The most distinctive feature of this target site is a phenylalanine one residue from the end of the chain, an oily ring in a loop that also holds an aspartate, a glycine and a serine. The target is a DUF2249 domain-containing protein from Aquabacterium sp., and the binder is an antibody Fv made of a VH and a VL chain.

Target sequence: MSELSTGGLLDVRHLRPHERHAVILASFDALAEGQAIEVVSDHQPVALYHQFASIRRDQFRWESVECGPQVWRVRIQRQDGSFA

Starting design: VH: QVQLQQSDAELVKPGASVKISCKASGYTFTSKVIHWAKQKPEQGLEWIGYINTGNGNTKYNEKFKGKATLTADKSSSTAYMQLNSLTSEDSAVYFCKRKDGPHWGQGTTLTVSS VL: DIQMTQSPASLSVSVGETVTITCRASENIDYNLAWYQQKQGKSPQLLVYAARSLEDGVPSRFSGSGSGTQYSLKINSLQSEDFGSYYCQHYYNYPLTFGGGTRLEIK

A model of the two together, with the target as the first chain:
Amino acid sequence: MSELSTGGLLDVRHLRPHERHAVILASFDALAEGQAIEVVSDHQPVALYHQFASIRRDQFRWESVECGPQVWRVRIQRQDGSFA
Amino acid sequence: QVQLQQSDAELVKPGASVKISCKASGYTFTSKVIHWAKQKPEQGLEWIGYINTGNGNTKYNEKFKGKATLTADKSSSTAYMQLNSLTSEDSAVYFCKRKDGPHWGQGTTLTVSS
Amino acid sequence: DIQMTQSPASLSVSVGETVTITCRASENIDYNLAWYQQKQGKSPQLLVYAARSLEDGVPSRFSGSGSGTQYSLKINSLQSEDFGSYYCQHYYNYPLTFGGGTRLEIK
């Protein structure tokens, strides 16, 4: 079973662009080990991935659930088991 | 400076068990998970599993469940991997690695002689 | 399990050449890919994580690229210290798996 039960869905399409990453990071930082958020976006979240890779390195797993062209969904799980 | 110092090479008979150690220094031992990997002489790497050194939780590659047991001793800042029921297929170099960066142990060569 | 198919298995090249090593994942791994270098008798050393992020201290002649199921490591202007084996590894889900390796030899 996917561990979406505690972090929940975070639809950022209705947030101002400059607020999105901060809200996502805050939601991620509230997760316990194994918990996840699912982020729903109106564009491909490449910049978000590389932000996580930079500032939350080895603390997350990233899984694309839906890859556009209208909606992008990504599951971001708090996970300390990364090998990188 | 982060260091992972592994125990010396082992030569053992089939059917025996061995316990390989990985002593950590230069960081807070309980703050990072430790991964273990196997490398056979002419082959690539296989991931065995990890241990969360803070809470003792483990995750294993299904291939190694029952073969490997991962533990940690907070007081000595040392992670351990026990390998059971050894066969010639277990002959390999074994590495520990800290998550979060480039830090690998130097490797422990295990030879299971028939 | 996600299988990583690495190519070529070996290369024989000269100092100063540019080489590209590729990895194909059996399913999407969303940039969750690392590249390692391993010298004979030594432990692997991380070169690249997150598909394209260079580990601190790694020379800029190394670069990673790719997305989805297709990833590459490029070494520009190869130096004598670059010979050895190279491995890709995904960390998208468990189990973590490695490519079969690429042995880079002096021509």
């Amino acid at each position: 079973m996917s561990e979406l039960s505690t972090g929940g869905l975070l639809d950022v399409r209705h947030l101002r662009p400059h607020e999105r990453h901060a809200v996502i990071l805050a939601s991620f930082d509230a997760l316990a080990e194994g918990q996840a958020i699912e982020v729903v976006s109106d564009h491909q979240p490449v910049a978000l991935y590389h932000q996580f890779a930079s500032i939350r390195r080895d603390q997350f797993r990233w899984e694309s659930v839906e890859c556009g062209p209208q909606v992008w969904r990504v599951r971001i799980q708090r996970q300390d088991g990364s090998f990188a | 400076q982060v260091q992972l110092q592994q125990s010396d090479a082992e030569l053992v008979k089939p059917g025996a068990s061995v316990k390989i150690s990985c002593k950590a220094s230069g960081y807070t031992f309980t703050s990072k998970v430790i991964h273990w990997a196997k490398q056979k002489p002419e082959q690539g790497l296989e991931w065995i599993g990890y241990i969360n050194t803070g809470n003792g939780n483990t995750k294993y590659n299904e291939k190694f469940k029952g073969k490997a047991t991962l533990t940690a001793d907070k007081s000595s800042s040392t992670a351990y991997m026990q390998l059971n029921s050894l066969t010639s297929e277990d002959s390999a170099v074994y590495f520990c690695k800290r998550k979060d960066g480039p830090h690998w142990g130097q490797g422990t060569t295990l030879t299971v002689s028939s | 399990d996600i299988q990583m198919t690495q190519s070529p298995a070996s290369l024989s090249v000269s100092v100063g050449e540019t080489v590209t090593i590729t990895c194909r994942a059996s399913e999407n791994i969303d940039y969750n890919l690392a590249w390692y270098q391993q010298k004979q008798g030594k432990s692997p050393q991380l070169l690249v994580y997150a598909a394209r992020s260079l580990e601190d201290g790694v020379p800029s002649r190394f670069s990673g690229s790719g997305s989805g199921t297709q990833y590459s490591l490029k070494i520009n202007s190869l130096q004598s210290e670059d010979f050895g084996s190279y491995y890709c590894q995904h960390y998208y889900n468990y189990p973590l798996t490695f490519g079969g390796g690429t042995r880079l030899e002096i021509k």

Residues are numbered sequentially along each chain as shown, not by an antibody scheme. Both the structures and the verdicts on binding were computed from models of the complex; nothing was measured.

In the starting model, target Phe83 sat in a pocket lined by both chains, including VH His35 and Trp104 and VL Tyr36, Gln89, Leu96 and Phe98. Around it lay a polar rim. VL Asp30 reached target Trp62 and Ser64, VL Tyr94 met target Arg61, VL Glu55 paired with target Arg57, and the third VH loop ran beside target Asp58. VL Tyr31 lay on a helix, against target Tyr49. This design was the first parent.

The first variant carried two substitutions, VH Tyr50 to His and VL Tyr31 to Leu. VH Tyr50 had rested on target Gly81, while VL Tyr31 had packed against target Tyr49 and hydrogen-bonded to it through its own backbone. The pair was predicted to bind much worse, and the parent stood. The model gave no reliable placement for either new residue. Loss of the aromatic ring at VL 31 may have contributed, but the two effects cannot be separated.

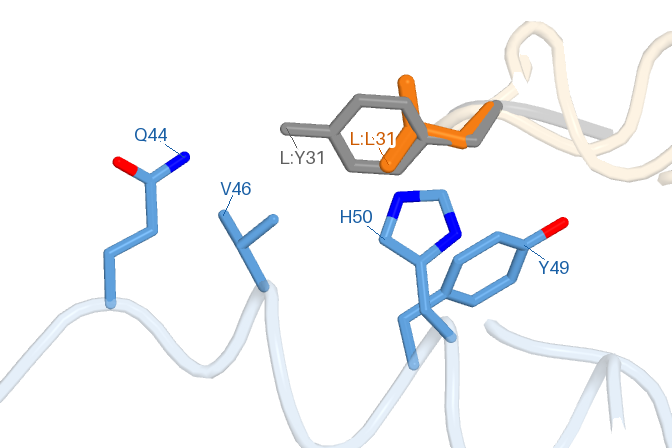
VL Tyr31 to Leu beside target Gln44, Val46, Tyr49 and His50, with the old side chain in gray, the new one in orange and the target in blue. Dashes in these pictures mark polar contacts in a single prediction; a bond that most other predictions lack is treated as absent in the text.

Next came VL Tyr49 to Leu with VL Tyr92 to Glu. VL Tyr49 had packed on target Arg57, and VL Tyr92 on target Glu63. Predicted affinity fell steeply, so the parent was kept. The new contacts could not be read with confidence. An acid placed near target Glu63 would be expected to meet like charge, which is one plausible cause, though the leucine may also have cost something.

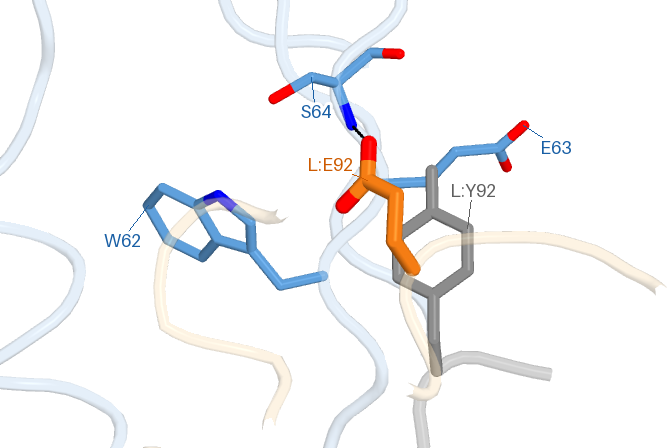
VL Tyr92 to Glu, drawn with target Trp62, Glu63 and Ser64.

Another variant joined VH Gly101 to Asp with VL Tyr49 to Met. The glycine had made only slight contact with target Arg57, Asp58 and Ala84, and the tyrosine again supplied its ring to target Arg57. Together the substitutions were expected to hurt binding, and neither was retained. No dependable pose showed what replaced the old contacts. Methionine, like leucine, lacks an aromatic ring to set against the arginine, but the aspartate was changed at the same time.

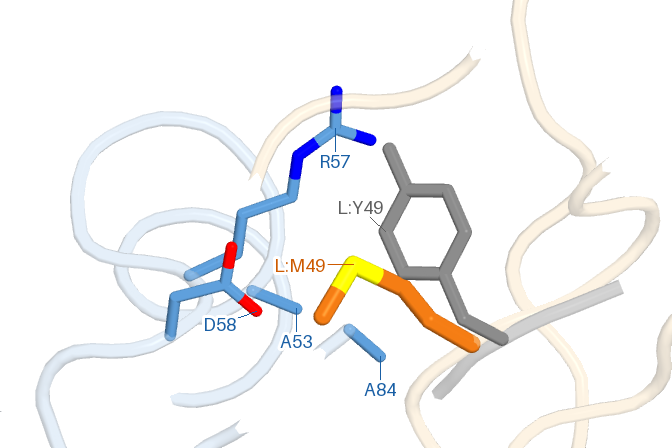
VL Tyr49 to Met near target Ala53, Arg57, Asp58 and Ala84.

VL Tyr31 to Glu was then combined with VL Leu96 to Phe. The first position still faced target Tyr49; VL Leu96 was part of the pocket around target Phe83. This variant was predicted to bind far worse than the parent, which remained in place. The model was too uncertain to give new contacts. Glutamate brings charge and no ring to an aromatic contact, and phenylalanine is bulkier than leucine in a filled pocket; either could have done harm.

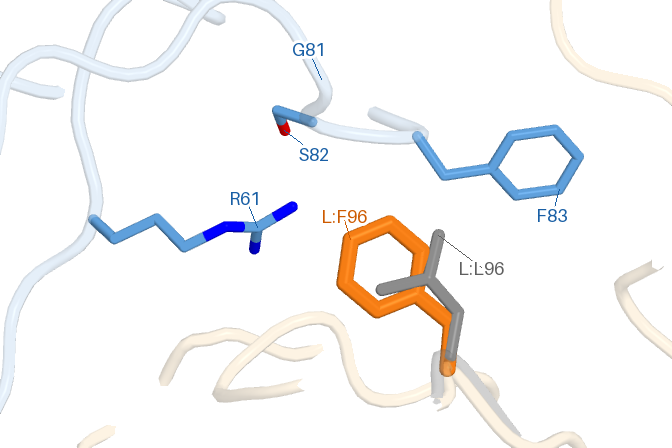
VL Leu96 to Phe, laid onto the parent's pose, with target Arg61, Gly81, Ser82 and Phe83.

VH Tyr50 to Leu was tested alone, removing the tyrosine that lay against target Gly81. It was predicted to weaken binding, and the tyrosine stayed. Although the leucine's own contacts could not be placed reliably, this single substitution suggests that an oily side chain was not enough here, perhaps because the ring and its hydroxyl were both gone.

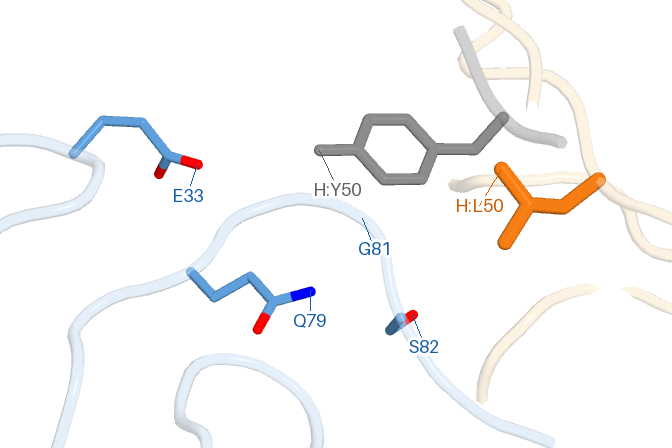
VH Tyr50 to Leu, shown with target Glu33, Gln79, Gly81 and Ser82.

A further single substitution was VL Asp30 to His. The aspartate had packed on target Trp62 and hydrogen-bonded to both the side chain and the backbone of target Ser64. Predicted affinity dropped sharply, and the parent kept its aspartate. No trustworthy pose emerged for the histidine. Its larger ring, without the acid's negative charge, was probably a poor substitute.

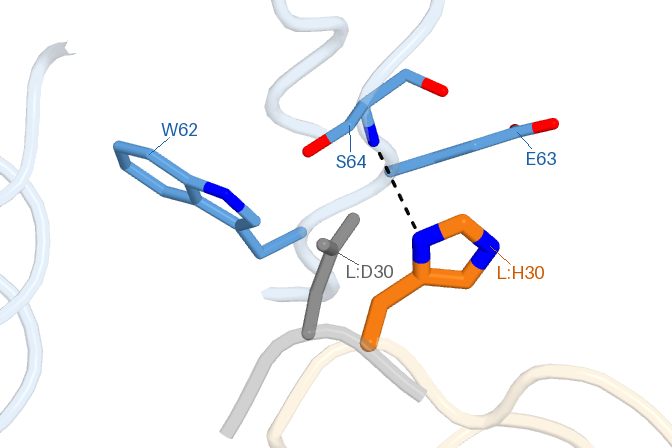
VL Asp30 to His at target Trp62, Glu63 and Ser64.

VL Tyr31 to Met and VL Tyr91 to Phe were tried together. The first replaced the ring against target Tyr49; the second removed only the hydroxyl from a tyrosine that touched target Ala84. The result was a large predicted loss, and the parent was unchanged. The new contacts were unresolved. Methionine's lack of a ring is a likely contributor, but the role of the lost hydroxyl remains open.

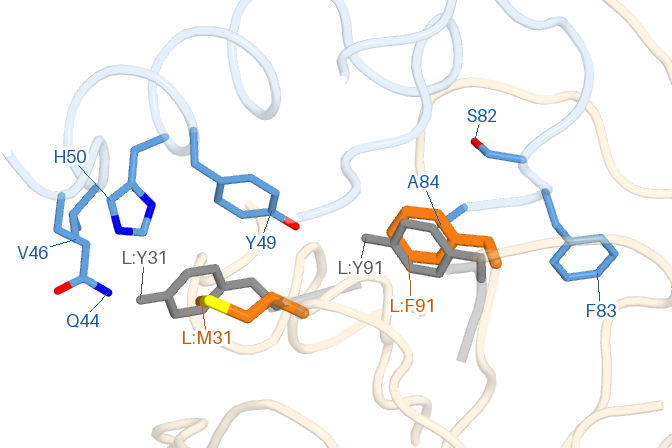
VL Tyr31 to Met and VL Tyr91 to Phe, with target Gln44, Val46, Tyr49, His50, Ser82, Phe83 and Ala84.

The following variant paired VL Asp30 to Asn with VL Tyr91 to His. Again the aspartate's bonds to target Ser64 and the tyrosine's packing on target Ala84 were at stake. The double variant was expected to hurt binding badly, so the parent carried on. Neither new side chain had a dependable position. Asparagine nearly matches aspartate in size but lacks its charge, which may have mattered; the histidine confounds the test.

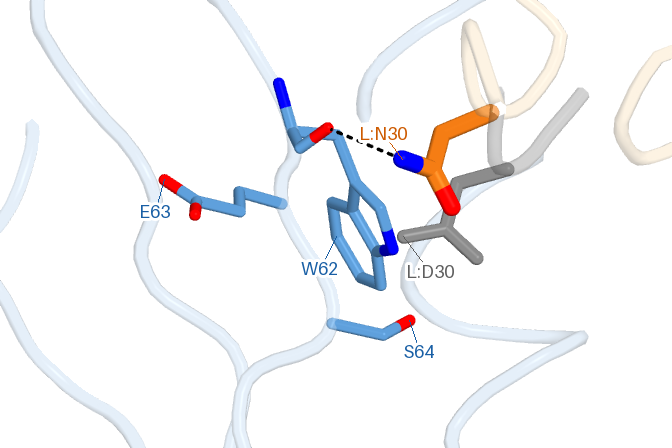
VL Asp30 to Asn, drawn with target Trp62, Glu63 and Ser64.

VL Tyr31 to Trp exchanged one aromatic residue for a larger one, at the position that packed on target Tyr49. It was predicted to bind better than its parent and became the new one. The tryptophan kept the backbone hydrogen bond to target Tyr49 and spread its packing over target Gln44, Val46, Tyr49 and His50. VL Tyr92 also gained a hydrogen bond to the backbone of target Ser64. The larger aromatic surface probably explains much of the gain.

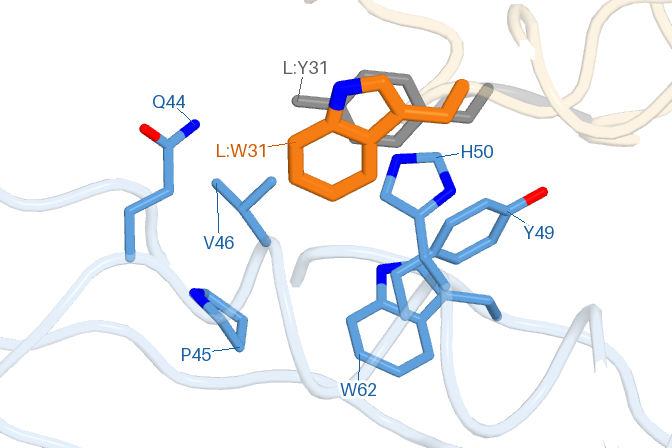
VL Tyr31 to Trp over target Gln44, Pro45, Val46, Tyr49, His50 and Trp62.

With Trp31 in place, VH Asp100 to Arg was joined to VL Asp30 to Ile. VH Asp100 packed on target Asp58 despite their like charges, and VL Asp30 kept its bonds to target Ser64. The pair was predicted to weaken binding greatly, and neither was adopted. The modelled pose was not reliable enough to show new contacts. Isoleucine's side chain cannot hydrogen-bond to Ser64, a likely cost, while the arginine's share is unknown.

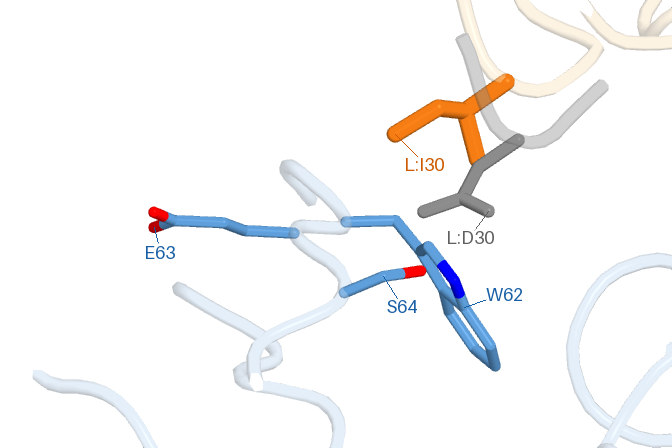
VL Asp30 to Ile next to target Trp62, Glu63 and Ser64.

VH Asp100 to Gly, made alone, took away that acid near target Asp58 along with its packing. Predicted affinity was essentially unchanged, and the parent kept Asp100. The glycine formed a backbone-to-backbone hydrogen bond with target Phe83. Relief from like charge may have been offset by the lost side-chain contact.

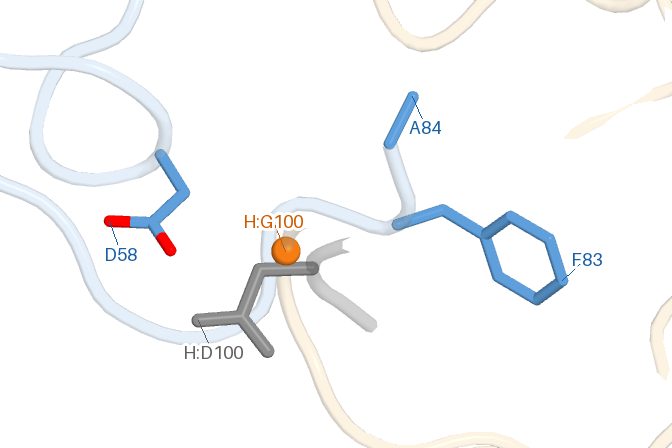
VH Asp100 to Gly, with target Asp58, Phe83 and Ala84.

VL Asp30 to Glu came with VL Tyr91 to Ser. In this parent, VL Tyr91 only grazed target Tyr49, Ser82 and Phe83. The variant was predicted to bind much worse and was set aside. Curiously, Glu30 kept every contact listed for the aspartate, whereas Ser91 had no lasting one. VL Trp31 lost its packing on target Gln44, and VL Tyr92 its bond to the Ser64 backbone. These losses fit the direction of the result, but the contacts do not show which substitution caused it.

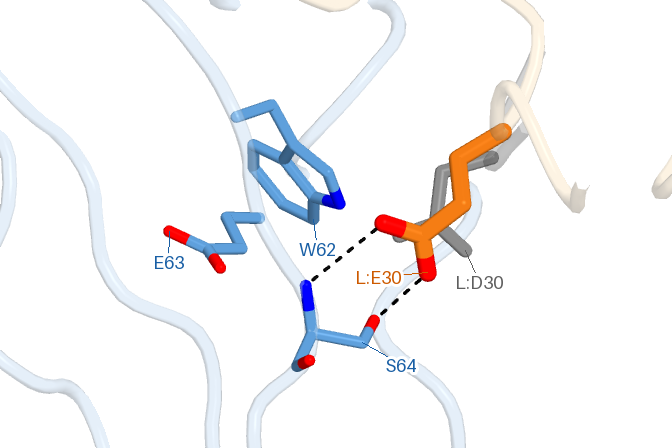
VL Asp30 to Glu beside target Trp62, Glu63 and Ser64.

Two neighbours in the third VH loop changed next, Lys99 to Ser and Gly101 to Ala. The lysine had hydrogen-bonded to the backbone of target Asp58 and packed on target Asp80; the glycine scarcely met target Arg57 and Asp58. Together they were predicted to strengthen binding, and both were carried forward. Ser99 bonded to the side chain of target Asp58 and lay on target Gly81, while Ala101 made no steady contact. Nearby, VH Asp100 gained a salt bridge with target Arg57 and a backbone-to-backbone hydrogen bond with Phe83. A short, neutral hydroxyl seems to suit position 99, though the alanine's part was not isolated.

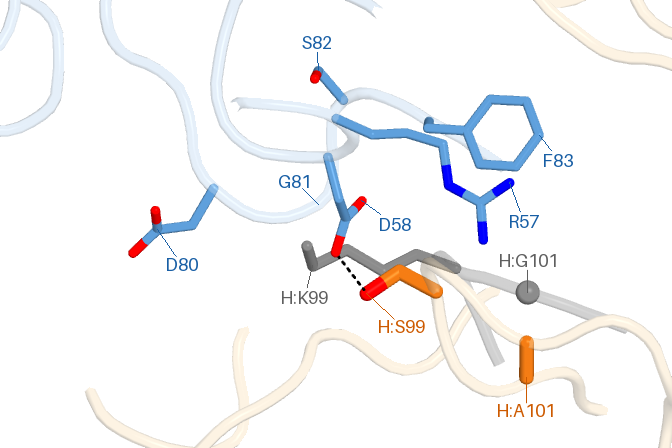
VH Lys99 to Ser and Gly101 to Ala, with target Arg57, Asp58, Asp80, Gly81, Ser82 and Phe83.

VH Val33 to Ala was coupled with VL Ala34 to Phe. The valine had packed on target Asp80 and Gly81, and the VL alanine on target Phe83. Binding was predicted to be worse, leaving the parent as it was. Ala33 made only light contact with Gly81, and Phe34 packed on target Ala84 instead of Phe83. The salt bridge between VH Asp100 and target Arg57 also disappeared. The smaller side chain at VH 33 and the larger one at VL 34 may each have contributed.

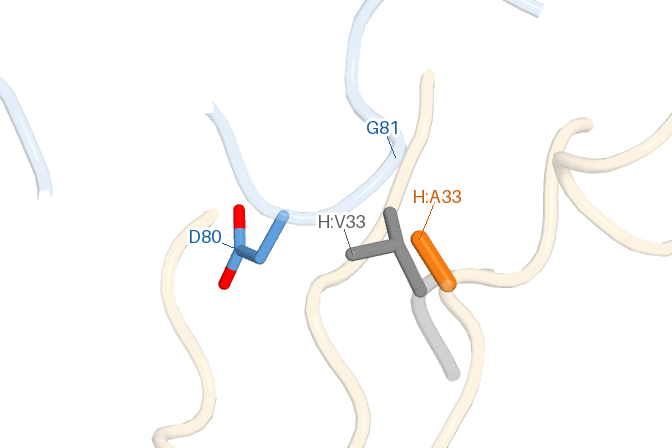
VH Val33 to Ala at target Asp80 and Gly81.

VH Asp100 to Gly returned, now with VL Tyr91 to Asp. The VH acid formed a salt bridge with target Arg57 but also lay near target Asp58; the VL tyrosine packed on target Phe83. The pair was predicted to bind better, and the parent took on both substitutions. VL Asp91 formed a salt bridge with target Arg61 and a hydrogen bond to the backbone of Phe83. Gly100 made backbone hydrogen bonds with target Arg57, Ser82, Phe83 and Ala84. Opposite charge at Arg61 is a likely source of gain, but the two contributions were not separated.

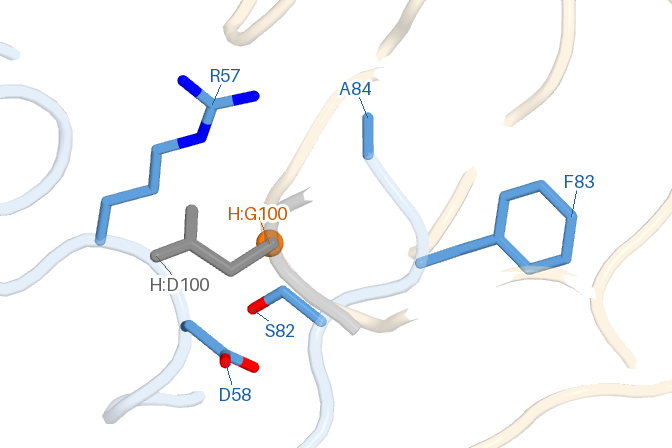
VH Asp100 to Gly among target Arg57, Asp58, Ser82, Phe83 and Ala84.

VL Asn28 to Thr and VL Asn93 to Ser altered two residues at the margin, which had only brushed target Ser64 and Arg61 respectively. Predicted binding was about level with the parent, which was retained. Thr28 had no steady contact and Ser93 still just reached Arg61, as expected where little was at stake.

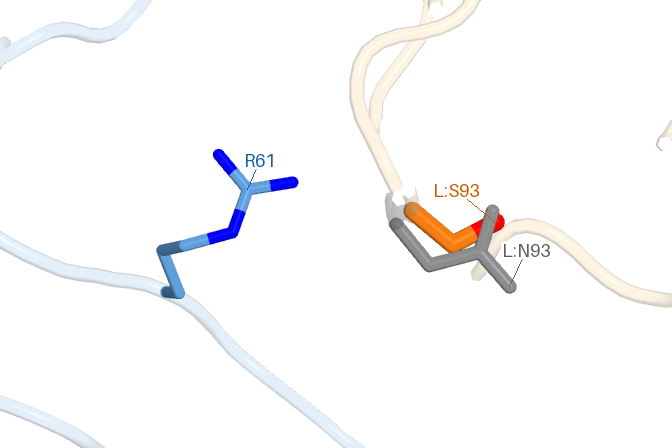
VL Asn93 to Ser near target Arg61.

VH Arg98 to Leu was combined with VL Asp91 to Thr. The arginine had touched target Phe83 only lightly, but Asp91 held the salt bridge to target Arg61. Predicted affinity fell heavily, and the parent kept both residues. Leu98 touched Phe83 as lightly as before. Thr91 merely skimmed Phe83 and Ala84, and VL Tyr92 and Tyr94 lost their hydrogen bonds to Arg61. Losing the negative charge at VL 91 is the likelier cause, though not a proven one.

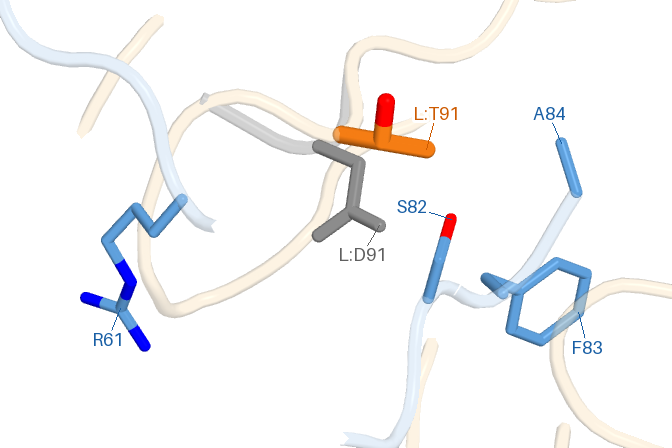
VL Asp91 to Thr, with target Arg61, Ser82, Phe83 and Ala84.

VH Ser99 to Asp, a single substitution, replaced the hydroxyl that bonded to target Asp58 and lay on target Gly81. It was predicted to bind far worse, and Ser99 stayed. The new acid bonded to the backbone of Gly81 and still packed there, but the bond to Asp58 was gone, as was Gly100's backbone pairing with Phe83. Like charge near Asp58 probably made aspartate unsuitable.

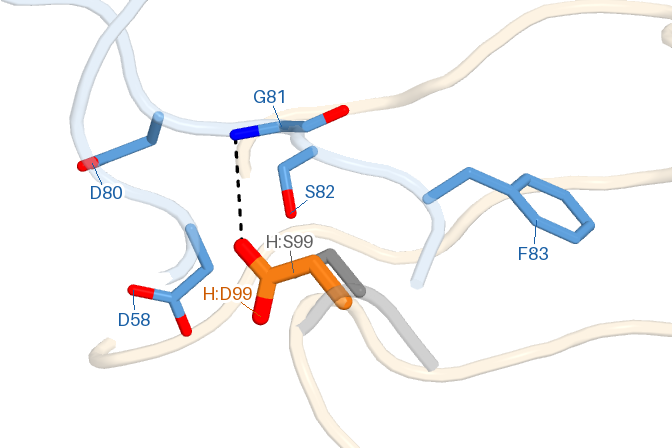
VH Ser99 to Asp, drawn with target Asp58, Asp80, Gly81, Ser82 and Phe83.

The overall best design was therefore the parent carrying VH Lys99 to Ser, Asp100 to Gly and Gly101 to Ala, with VL Tyr31 to Trp and Tyr91 to Asp. It was predicted to bind far better than the starting design.

Final design: VH: QVQLQQSDAELVKPGASVKISCKASGYTFTSKVIHWAKQKPEQGLEWIGYINTGNGNTKYNEKFKGKATLTADKSSSTAYMQLNSLTSEDSAVYFCKRSGAPHWGQGTTLTVSS VL: DIQMTQSPASLSVSVGETVTITCRASENIDWNLAWYQQKQGKSPQLLVYAARSLEDGVPSRFSGSGSGTQYSLKINSLQSEDFGSYYCQHDYNYPLTFGGGTRLEIK

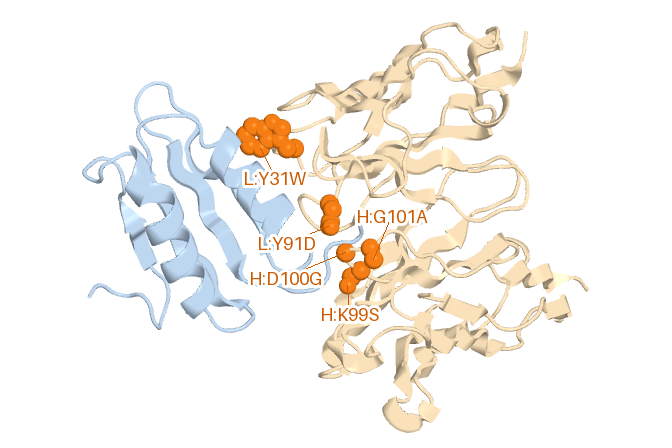
The whole final complex, with the target in pale blue, the binder in pale orange and the side chains that differ from the start as orange spheres.

The predictions favored a binder that buries target Phe83 in a pocket shared by both chains and matches the polar rim around it. At VL 31 they favored a broad aromatic residue: tryptophan helped on its own, whereas leucine, methionine and glutamate appeared only in losing pairs. At VL 30 they favored aspartate. Histidine alone was costly, and asparagine, isoleucine and glutamate all fared badly in company, so even keeping the charge was no assurance. At VL 91, an acid facing target Arg61 looked valuable, although it was always tested alongside another change.

In the third VH loop, a small neutral serine at 99 looked suitable beside target Asp58, and an added acid there is best avoided. Glycine at 100 was neutral alone in an earlier parent and part of a later gain, so it was at least tolerated. VH 50 favored tyrosine over leucine. Keeping tyrosine at VL 49, near target Arg57, was also the safer choice, though its replacements were never tested singly. The margin at VL 28 and 93 offered little to gain. What the predictions favor, then, is wide aromatic surface on the helix, negative charge toward Arg61, and small, uncharged side chains beside Asp58.